Engineer: The target is dynein light chain from Digenea, and the binder is an antibody Fv with a heavy and a light chain. Residues are numbered sequentially along each chain.

Target sequence: MLSSTEKSKRPTEKRAVIKNADMHSEVQEDAVQIAAYALERFHIEKDIAAHLKKEFDRKHGPTWHCVIGKNFGSYVTHETGNFIYFYLQDRAILLFKSG

Starting binder, heavy then light: VH: QVQLQESGPGLVKPSETLSLTCTVSGGSINSIKYYWGWIRQPPGKGLEWIGSIYLTGSTDYNPSLKSRVTISVDTSKNQFSLKMNSMTAADTAVYYCARERLLWILGEEVTPTLNIDYWGQGTLVTVSS VL: QSALTQPPSVSGAPGQRVAISCTGSSALTENGFIVHWYQQLPRTAPKLLIYGNDRRPSGVPDRFSGSQSGTSASLVITGLQPEDEADYFCQSLDHDTDEVVFGTGTKVTVL

Predicted structure:
């Protein structure tokens, strides 16, 4: 990196905005961290969502669902304490447990 | 467990180039979770960050040192290195290599940050004519 | 002047409470202020003590605590022990420049 005013490829320049959450703060942080990794590693939104869902199933038990895109409506039922909706970069990310 | 070990000369003549290497064991340097940094501490004084490198080769440097510092990574040897040109007596310090952990902290936004979760033992570099 | 300022020294008797402040410049703190703390025992490398303002790594005693408000952060040591005599540094990340910024350092003396 040659200039502090240029957009950086570093993960530290990506902030997330939590729009709505029913989730412990540490788990919210984990969701953002995994999503940031997935956005760097995968190009196709389906693959990003799949990674996030699979990591949450592994870490927090099944069954998680993930939707990612730029513009969508949603209406879902979730288990108490297991819902987050946030923006990261130019993507809206919905992650919740139901099942 | 991860360990970091500095290696290089302990004595450098004025105007010459310092070259240090940090060997990482117990974990891979090729990780998206970590930056790899150099920090120095003049005897009896505070800590000064020199710079950091990411697995992509992207670097960030302390602006006061940037003109004479180069950090590089060799993933095949699990090592990263510091070169600092034009050394003076003011550069005498203990030099640490460091692992900088990427974290995401919830506040008004969820903000990334870096802390240092592992430090090398440090190596004293003396600049003397 | 340093972007993160700490008092040069603080002291206390065993069992007492000491607090170390870490004050950031407006430029450093305006886009989120997250502070980490390091303990440096004599002639040793620093060790992570507190991260993310108030989180303790495994193995760090609960008499160490951290907090952050506004442009300032604080490390508090309760029940001061002789082994707590060390230098303490705060550290933050400048999000505009990607600089790792250390505080000026505080020596804790146990009387």
């Amino acid at each position: 990196m040659l200039s502090s005013t240029e957009k950086s490829k570093r993960p530290t320049e990506k902030r997330a905005v939590i729009k709505n959450a029913d989730m412990h703060s540490e788990v919210q942080e984990d969701a953002v961290q995994i999503a940031a990794y997935a956005l760097e590693r995968f190009h196709i939104e389906k693959d990003i969502a799949a990674h996030l869902k699979k990591e949450f199933d592994r870490k927090h038990g099944p069954t998680w669902h993930c939707v990612i895109g730029k513009n969508f409506g949603s209406y879902v039922t979730h288990e108490t304490g297991n819902f987050i909706y946030f923006y990261l970069q130019d993507r809206a990310i919905l992650l919740f447990k139901s099942g | 467990q991860v360990q970091l070990q500095e290696s290089g000369p302990g004595l450098v003549k004025p105007s010459e180039t310092l070259s240090l290497t940090c060997t990482v064991s117990g974990g891979s340097i090729n990780s998206i979770k970590y930056y790899w940094g150099w920090i120095r501490q003049p005897p009896g004084k505070g800590l000064e960050w020199i710079g950091s490198i990411y697995l992509t080769g992207s670097t960030d440097y302390n602006p006061s040192l940037k003109s004479r510092v180069t950090i590089s990574v060799d993933t095949s040897k699990n090592q990263f290195s510091l070169k600092m040109n034009s050394m003076t007596a003011a550069d005498t310090a203990v030099y640490y290599c460091a692992r900088e952990r990427l974290l995401w902290i919830l506040g008004e936004e969820v903000t990334p940050t870096l802390n240092i979760d592992y430090w090398g033992q440090g190596t004293l570099v003396t600049v003397s004519s | 002047q340093s972007a993160l300022t700490q008092p040069p020294s603080v002291s206390g008797a065993p069992g007492q409470r000491v607090a170390i402040s870490c004050t950031g410049s407006s430029a450093l703190t305006e886009n989120g202020f997250i502070v980490h703390w390091y303990q440096q025992l004599p002639r040793t490398a620093p060790k992570l003590l507190i991260y993310g303002n108030d989180r303790r790594p495994s193995g760090v005693p609960d008499r160490f605590s951290g907090s952050q408000s506004g442009t300032s952060a604080s490390l508090v040591i309760t029940g001061l022990q002789p082994e707590d005599e060390a230098d303490y540094f705060c550290q933050s990340l400048d999000h505009d420049t990607d600089e790792v910024v250390f505080g000026t350092g505080t020596k804790v003396t146990v009387l």

Analyst: Every structure and every change in binding discussed here comes from a model's predictions, not from a measurement.

Engineer: Trial 1 pairs P to V at heavy position 112 with D to T at light position 96. Heavy P112 lies against the target's T12, K14 and R15; light D96 has no steady contact. Is the pair predicted to favour binding or disfavour it?

Analyst: Disfavours it, so the starting design remains the best design so far. Heavy V112 keeps only K14, and light T96 just grazes R10 and P11. Heavy V110 also loses V32, and light H95 loses R15. The likely reason is lost contact area, though the two substitutions can't be separated.

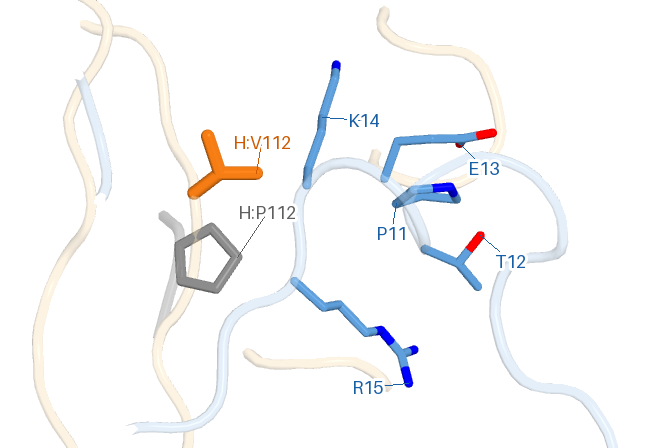
Heavy P to V at position 112, near target T12, K14 and R15, with the old side chain gray, the new one orange and the target's residues blue. Dashes in these pictures mark polar contacts in a single prediction; some don't hold up in repeat predictions, and the text doesn't count them.

Engineer: Trial 2 is Y to H at heavy position 35. Y35 rests on target R10 and P11. If we make it, do we lose predicted affinity?

Analyst: No, we gain it in the predictions, and this becomes the best design so far. Yet H35 has no steady target contact of its own. Elsewhere, the backbone of heavy L102 now hydrogen-bonds to Q33 and heavy E109 reaches V17, while light D98 loses R10. These shifts don't clearly explain the gain.

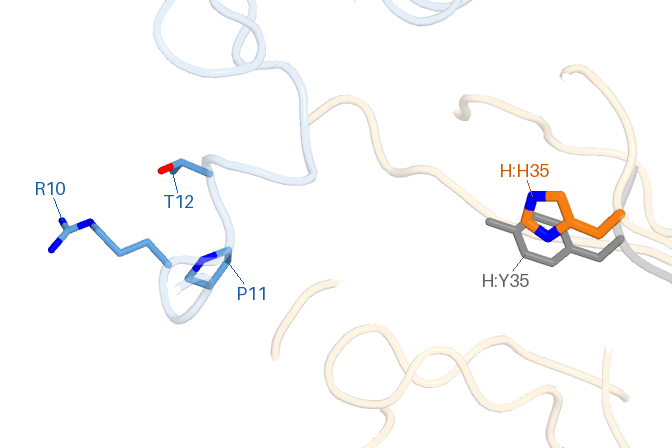
Heavy Y to H at position 35, shown with target R10, P11 and T12.

Engineer: Trial 3 makes two substitutions in CDR-H2: L to V at heavy position 55 and S to R at heavy position 58. Neither old residue has a steady target contact. Is the double variant predicted to be the better binder here?

Analyst: Yes, predicted better, and it is carried forward. Heavy R58 forms a salt bridge with target E40, and heavy V55 settles against Y37. Heavy Y54 and T56 gain contacts with E40 and Y37 respectively, and heavy I32 reaches I34. Opposite charges pairing at E40 probably help, but the share owed to each substitution is unknown.

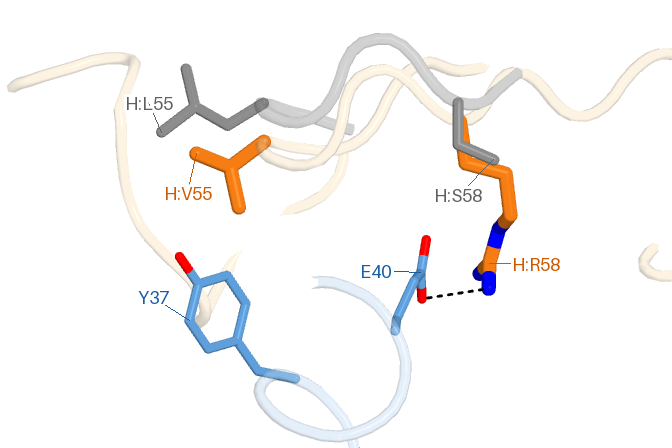
Heavy S to R at position 58 and L to V at position 55, with target Y37 and E40 and the old binder laid onto the new pose.

Engineer: Trial 4 moves to the light chain, with G to S at position 32. G32 only brushes target R15. Does the substitution favour predicted binding or disfavour it?

Analyst: Neither, it seems from the predictions, and the best design so far is unchanged. S32 touches R15 as lightly as G32 did. The neighbouring light N31 loses its backbone hydrogen bond to R15, with no visible penalty. A small side chain replacing none probably changes little at such a marginal contact.

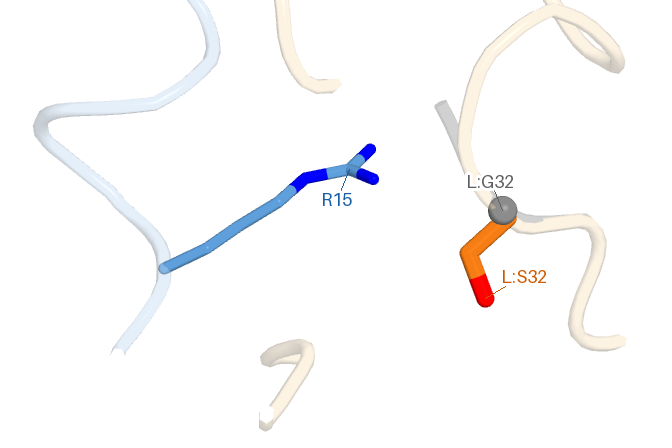
Light G to S at position 32, shown with target R15.

Engineer: Trial 5 is D to W at light position 98, where D98 now has a salt bridge with target K14. If we make it, do we lose predicted affinity?

Analyst: No, predicted affinity is kept, though not improved, so D98 stays. W98 gives up the charge pairing but still lies against K14. Light D96 gains a backbone hydrogen bond to K14 and heavy L106 reaches Q28, while heavy W104 loses L88. The large ring's contact may make up for the missing charge.

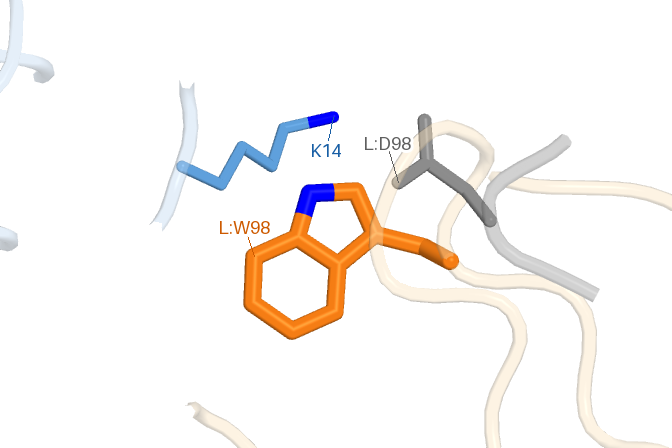
Light D to W at position 98, shown with target K14.

Engineer: Trial 6 combines H to L at light position 95 with D to P at light position 98. H95 lightly touches target K14 and R15, and D98 holds its salt bridge with K14. Is this variant predicted to be the better binder?

Analyst: Yes, predicted better, and it becomes the best design so far. Light L95 now sits firmly against K14 and R15, and its backbone hydrogen-bonds to K14. P98 has no steady contact, so the salt bridge is gone. The fuller contact at position 95 plausibly outweighs that loss, although the pair was tried only together.

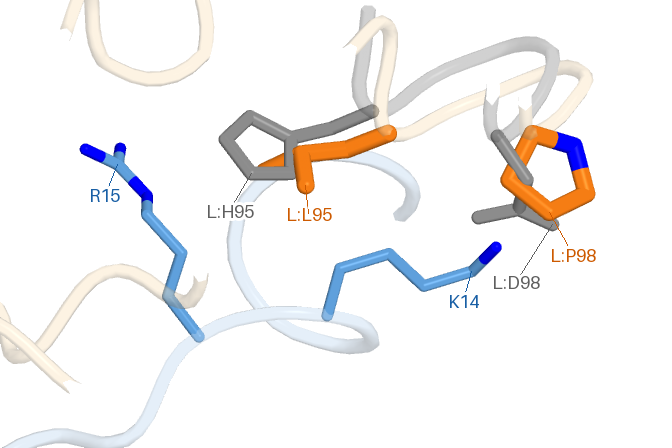
Light H to L at position 95 and D to P at position 98, shown with target K14 and R15.

Engineer: Trial 7 returns to the heavy chain with Y to H at position 54 and T to A at position 111. Y54 lies on target Y37 and E40, and T111 on R15. Does the pair favour predicted binding or disfavour it?

Analyst: Disfavours it, by a large predicted margin, and both substitutions are dropped. Heavy A111 still touches R15, but H54 has no steady contact. Nearby, heavy I32 loses I34, V55 loses Y37, and T56 loses its hydrogen bond to E40. Light R55 gains a salt bridge with E29. Histidine's smaller, more polar ring may suit this spot poorly, but the pair leaves blame unassigned.

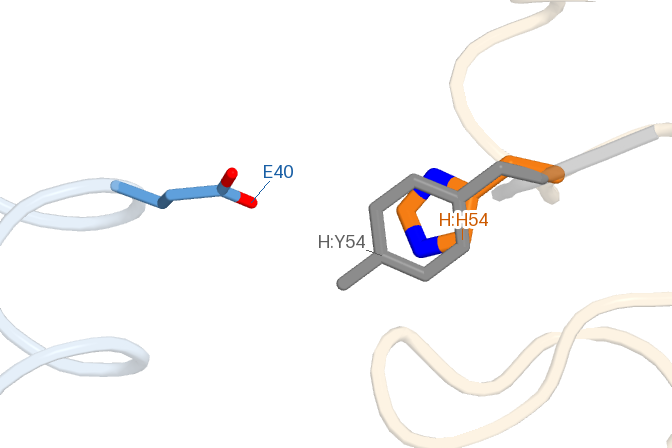
Heavy Y to H at position 54, with target E40 and the old binder laid onto the new pose.

Engineer: Trial 8 is Y to F at heavy position 54 with V to T at heavy position 110. Y54 touches target Y37 and E40. V110 contacts A16, I18 and V32, and its backbone hydrogen-bonds to A16's backbone. If we make both, do we lose predicted affinity?

Analyst: No, predicted affinity is kept, and the best design so far stands. F54 holds both of Y54's contacts, so the hydroxyl seems dispensable there. T110 keeps A16 and the backbone bond but loses I18 and V32, and heavy L106 loses its backbone hydrogen bond to E29.

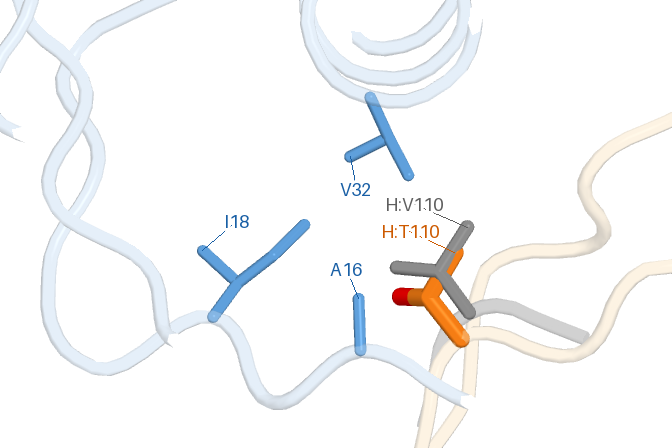
Heavy V to T at position 110, shown with target A16, I18 and V32.

Engineer: Trial 9 changes L to F at light position 95 and D to E at light position 96. L95 touches target K14 and R15 and has a backbone hydrogen bond to K14; D96 only skims R10 and K14. Is this variant predicted to be the better binder?

Analyst: No, predicted comparable, so L95 and D96 remain. F95 still covers K14 and R15 but loses the backbone bond, while E96 gains one to K14 through its own backbone. That exchange may explain the level result.

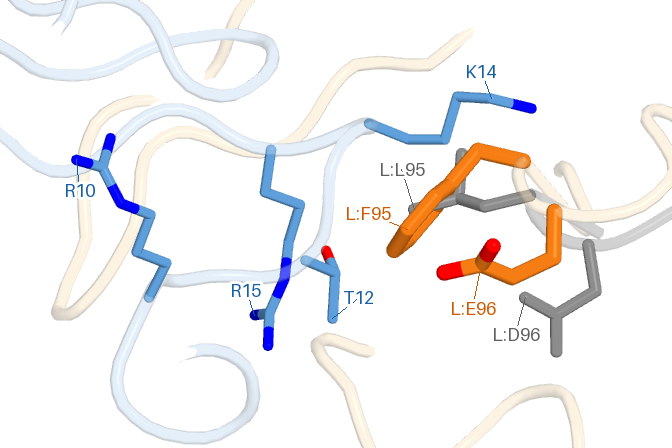
Light L to F at position 95 and D to E at position 96, shown with target R10, T12, K14 and R15.

Engineer: Trial 10 pairs N to P at heavy position 115 with V to L at light position 100. Neither residue has a steady target contact. Does the pair favour predicted binding or disfavour it?

Analyst: Neither, it seems in the predictions, and neither is adopted. Both new residues also lack steady contacts. Heavy T111 gains a hydrogen bond to R15, while W104 loses L88 and L106 loses its backbone bond to E29. Their distance from the target probably limits any direct effect.

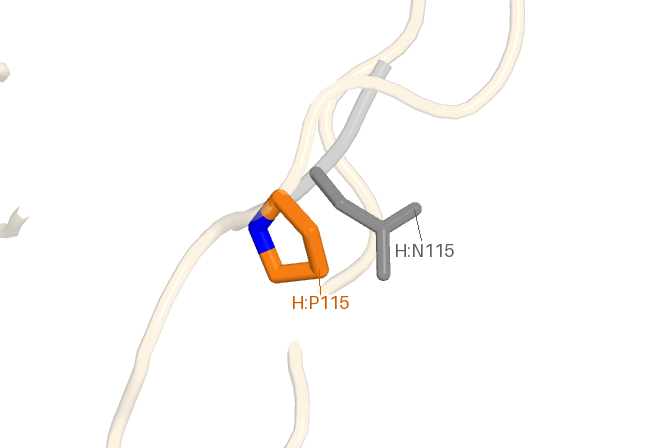
Heavy N to P at position 115, with no target residue close enough to be drawn.

Engineer: Trial 11 is a single substitution, Y to E at heavy position 54, where Y54 meets target Y37 and E40. If we make it, do we lose predicted affinity?

Analyst: Yes, predicted affinity falls, and Y54 stays. E54 has no steady contact; heavy I32 loses I34, and V55 and T56 both lose Y37. Light R55 again gains a salt bridge with E29, which evidently doesn't compensate. An acid facing acidic E40, without an aromatic ring for Y37, is a likely cause.

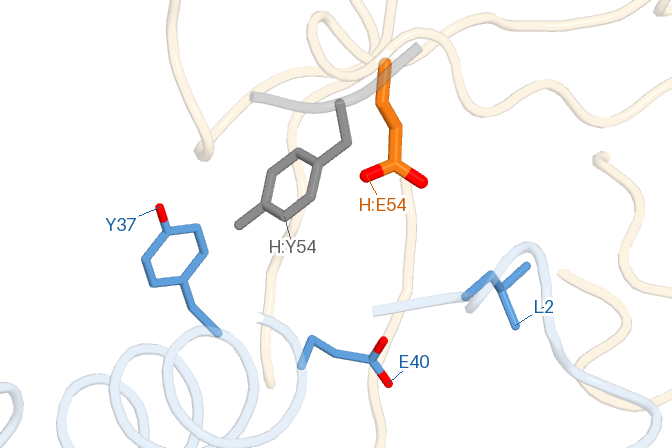
Heavy Y to E at position 54, shown with target L2, Y37 and E40.

Engineer: Trial 12 joins T to S at heavy position 56 and N to W at light position 31. T56 touches target Y37 and E40 and hydrogen-bonds to E40. N31 has a backbone hydrogen bond to R15. Is this variant predicted to be the better binder?

Analyst: No, predicted worse, and the best design so far is kept. Heavy S56 retains E40 and the hydrogen bond but loses Y37, perhaps because it lacks threonine's methyl group. Light W31 keeps its backbone bond and adds contacts with P11 and R15, so extra contact alone doesn't ensure a gain. Which substitution costs more is unresolved.

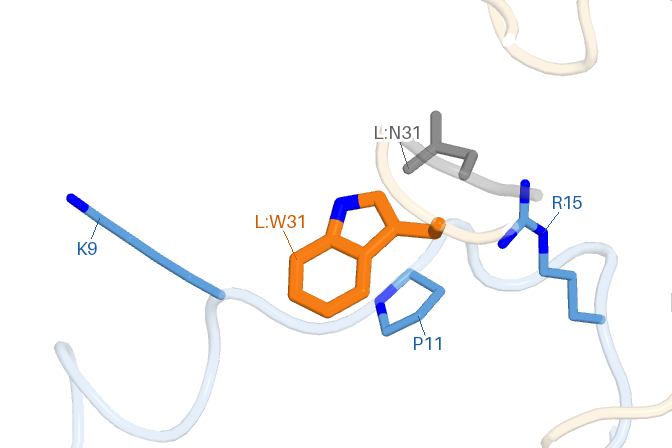
Light N to W at position 31, shown with target K9, P11 and R15.

Engineer: Trial 13 is V to F at heavy position 110. V110 touches target A16, I18 and V32, with its backbone bonded to A16's. Does it favour predicted binding or disfavour it?

Analyst: Neither, it seems from the predictions, so V110 remains. F110 keeps all of that and adds Q28 and E29. But heavy L106 loses S25, E29 and its backbone bond to E29, while heavy W104 picks up R15, E29 and a backbone bond to E29. The larger ring probably gains contact at its neighbour's expense.

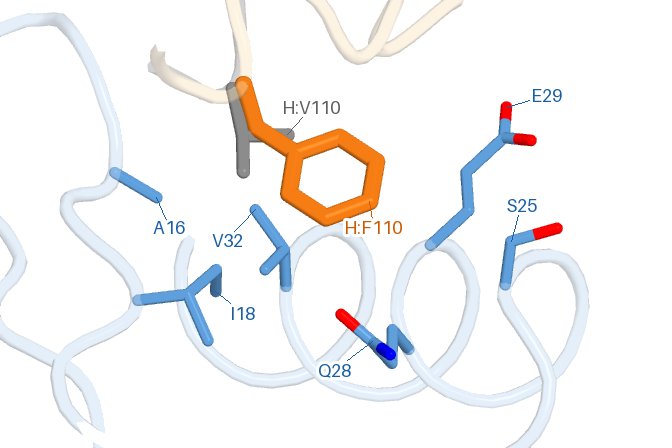
Heavy V to F at position 110, shown with target A16, I18, S25, Q28, E29 and V32.

Engineer: Trial 14 pairs I to V at heavy position 32 with G to P at light position 32. Heavy I32 touches target I34 and Y37; light G32 grazes R15. If we make both, do we lose predicted affinity?

Analyst: Yes, predicted affinity falls, and both are left out. The shorter heavy V32 keeps Y37 but loses I34, a plausible cost. Light P32 rests more firmly on R15, and light N31 swaps its backbone bond to R15 for a side-chain one. The two effects can't be separated.

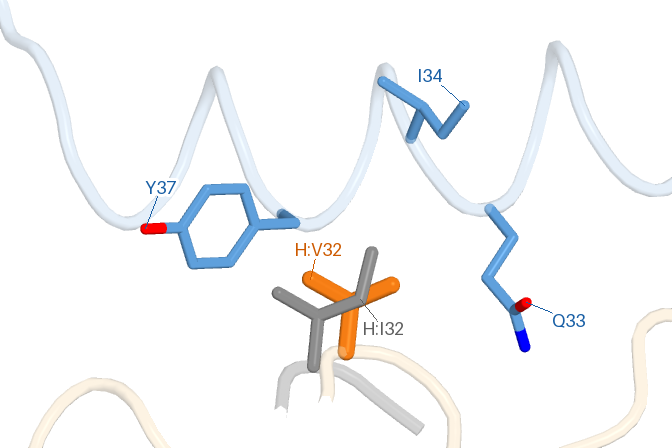
Heavy I to V at position 32, shown with target Q33, I34 and Y37.

Engineer: Trial 15 combines L to A at heavy position 106 with V to I at heavy position 110. L106 covers target S25, Q28 and E29, with a backbone bond to E29; V110 contacts A16, I18 and V32 and has its backbone bond to A16. Is this variant predicted to be the better binder?

Analyst: No, predicted worse, and neither is carried forward. Heavy A106 barely reaches E29 and loses the backbone bond. I110 keeps A16's backbone bond and I18, but not V32. Alanine's small side chain probably leaves much of L106's contact unfilled, though I110 may contribute.

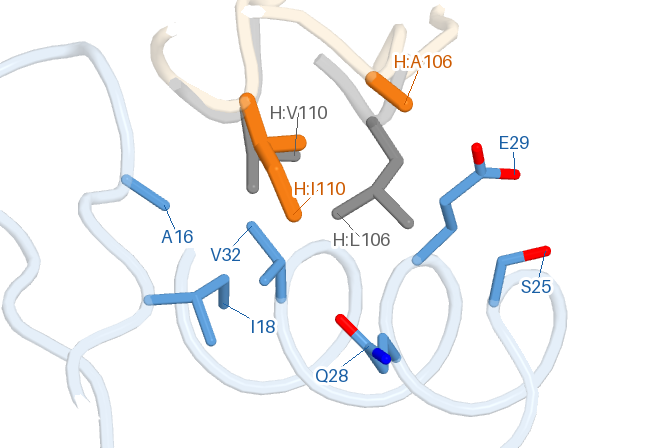
Heavy V to I at position 110 and L to A at position 106, shown with target A16, I18, S25, Q28, E29 and V32.

Engineer: Which design is the overall best?

Analyst: The one from trial 6, carrying heavy H35, V55 and R58 and light L95 and P98. It is predicted to bind far better than the start.

Final binder, heavy then light: VH: QVQLQESGPGLVKPSETLSLTCTVSGGSINSIKYHWGWIRQPPGKGLEWIGSIYVTGRTDYNPSLKSRVTISVDTSKNQFSLKMNSMTAADTAVYYCARERLLWILGEEVTPTLNIDYWGQGTLVTVSS VL: QSALTQPPSVSGAPGQRVAISCTGSSALTENGFIVHWYQQLPRTAPKLLIYGNDRRPSGVPDRFSGSQSGTSASLVITGLQPEDEADYFCQSLDLDTPEVVFGTGTKVTVL

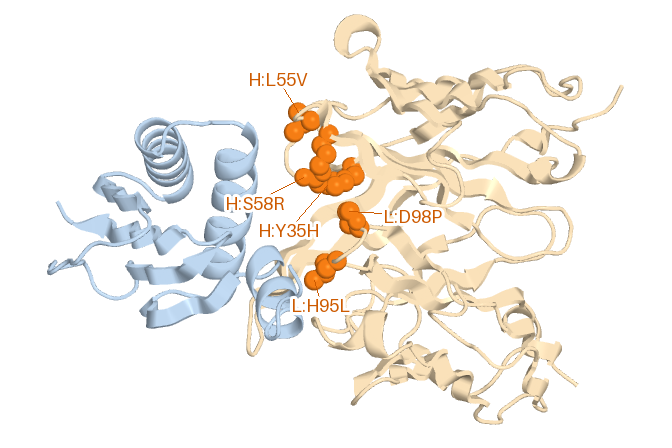
The whole final complex, with the target pale blue, the binder pale orange and the side chains that differ from the start as orange spheres.

Engineer: What does this target want from a binder?

Analyst: The predictions favour a heavy-chain patch around target Y37 and E40. Position 54 wants a large aromatic: Y and F hold the contact, while E, and H in a paired trial, lose it. R58 supplies a positive charge for E40, V55 and I32 give hydrophobic contact, and T56 adds a hydrogen bond. Avoid an acid at position 54, and be wary of trimming I32 or T56, whose shorter replacements were tried only in losing pairs.

In CDR-H3, L106 appears to need its bulk, though A106 was tested only alongside I110. Position 110 is more forgiving: F alone is level with V, as is T alongside F54, and the backbone bond to A16 persists throughout. W104 against V32, Q33 and A36, and E109 paired with R15, also carry the interface but were never varied. P112 looks worth keeping, with the doubt that V112 came with another substitution.

On the light chain, position 95 favours a hydrophobic residue over K14 and R15; L served well, and F held level beside E96. The salt bridge from D98 to K14 seems dispensable. H35 is favoured too, for reasons the contacts don't reveal.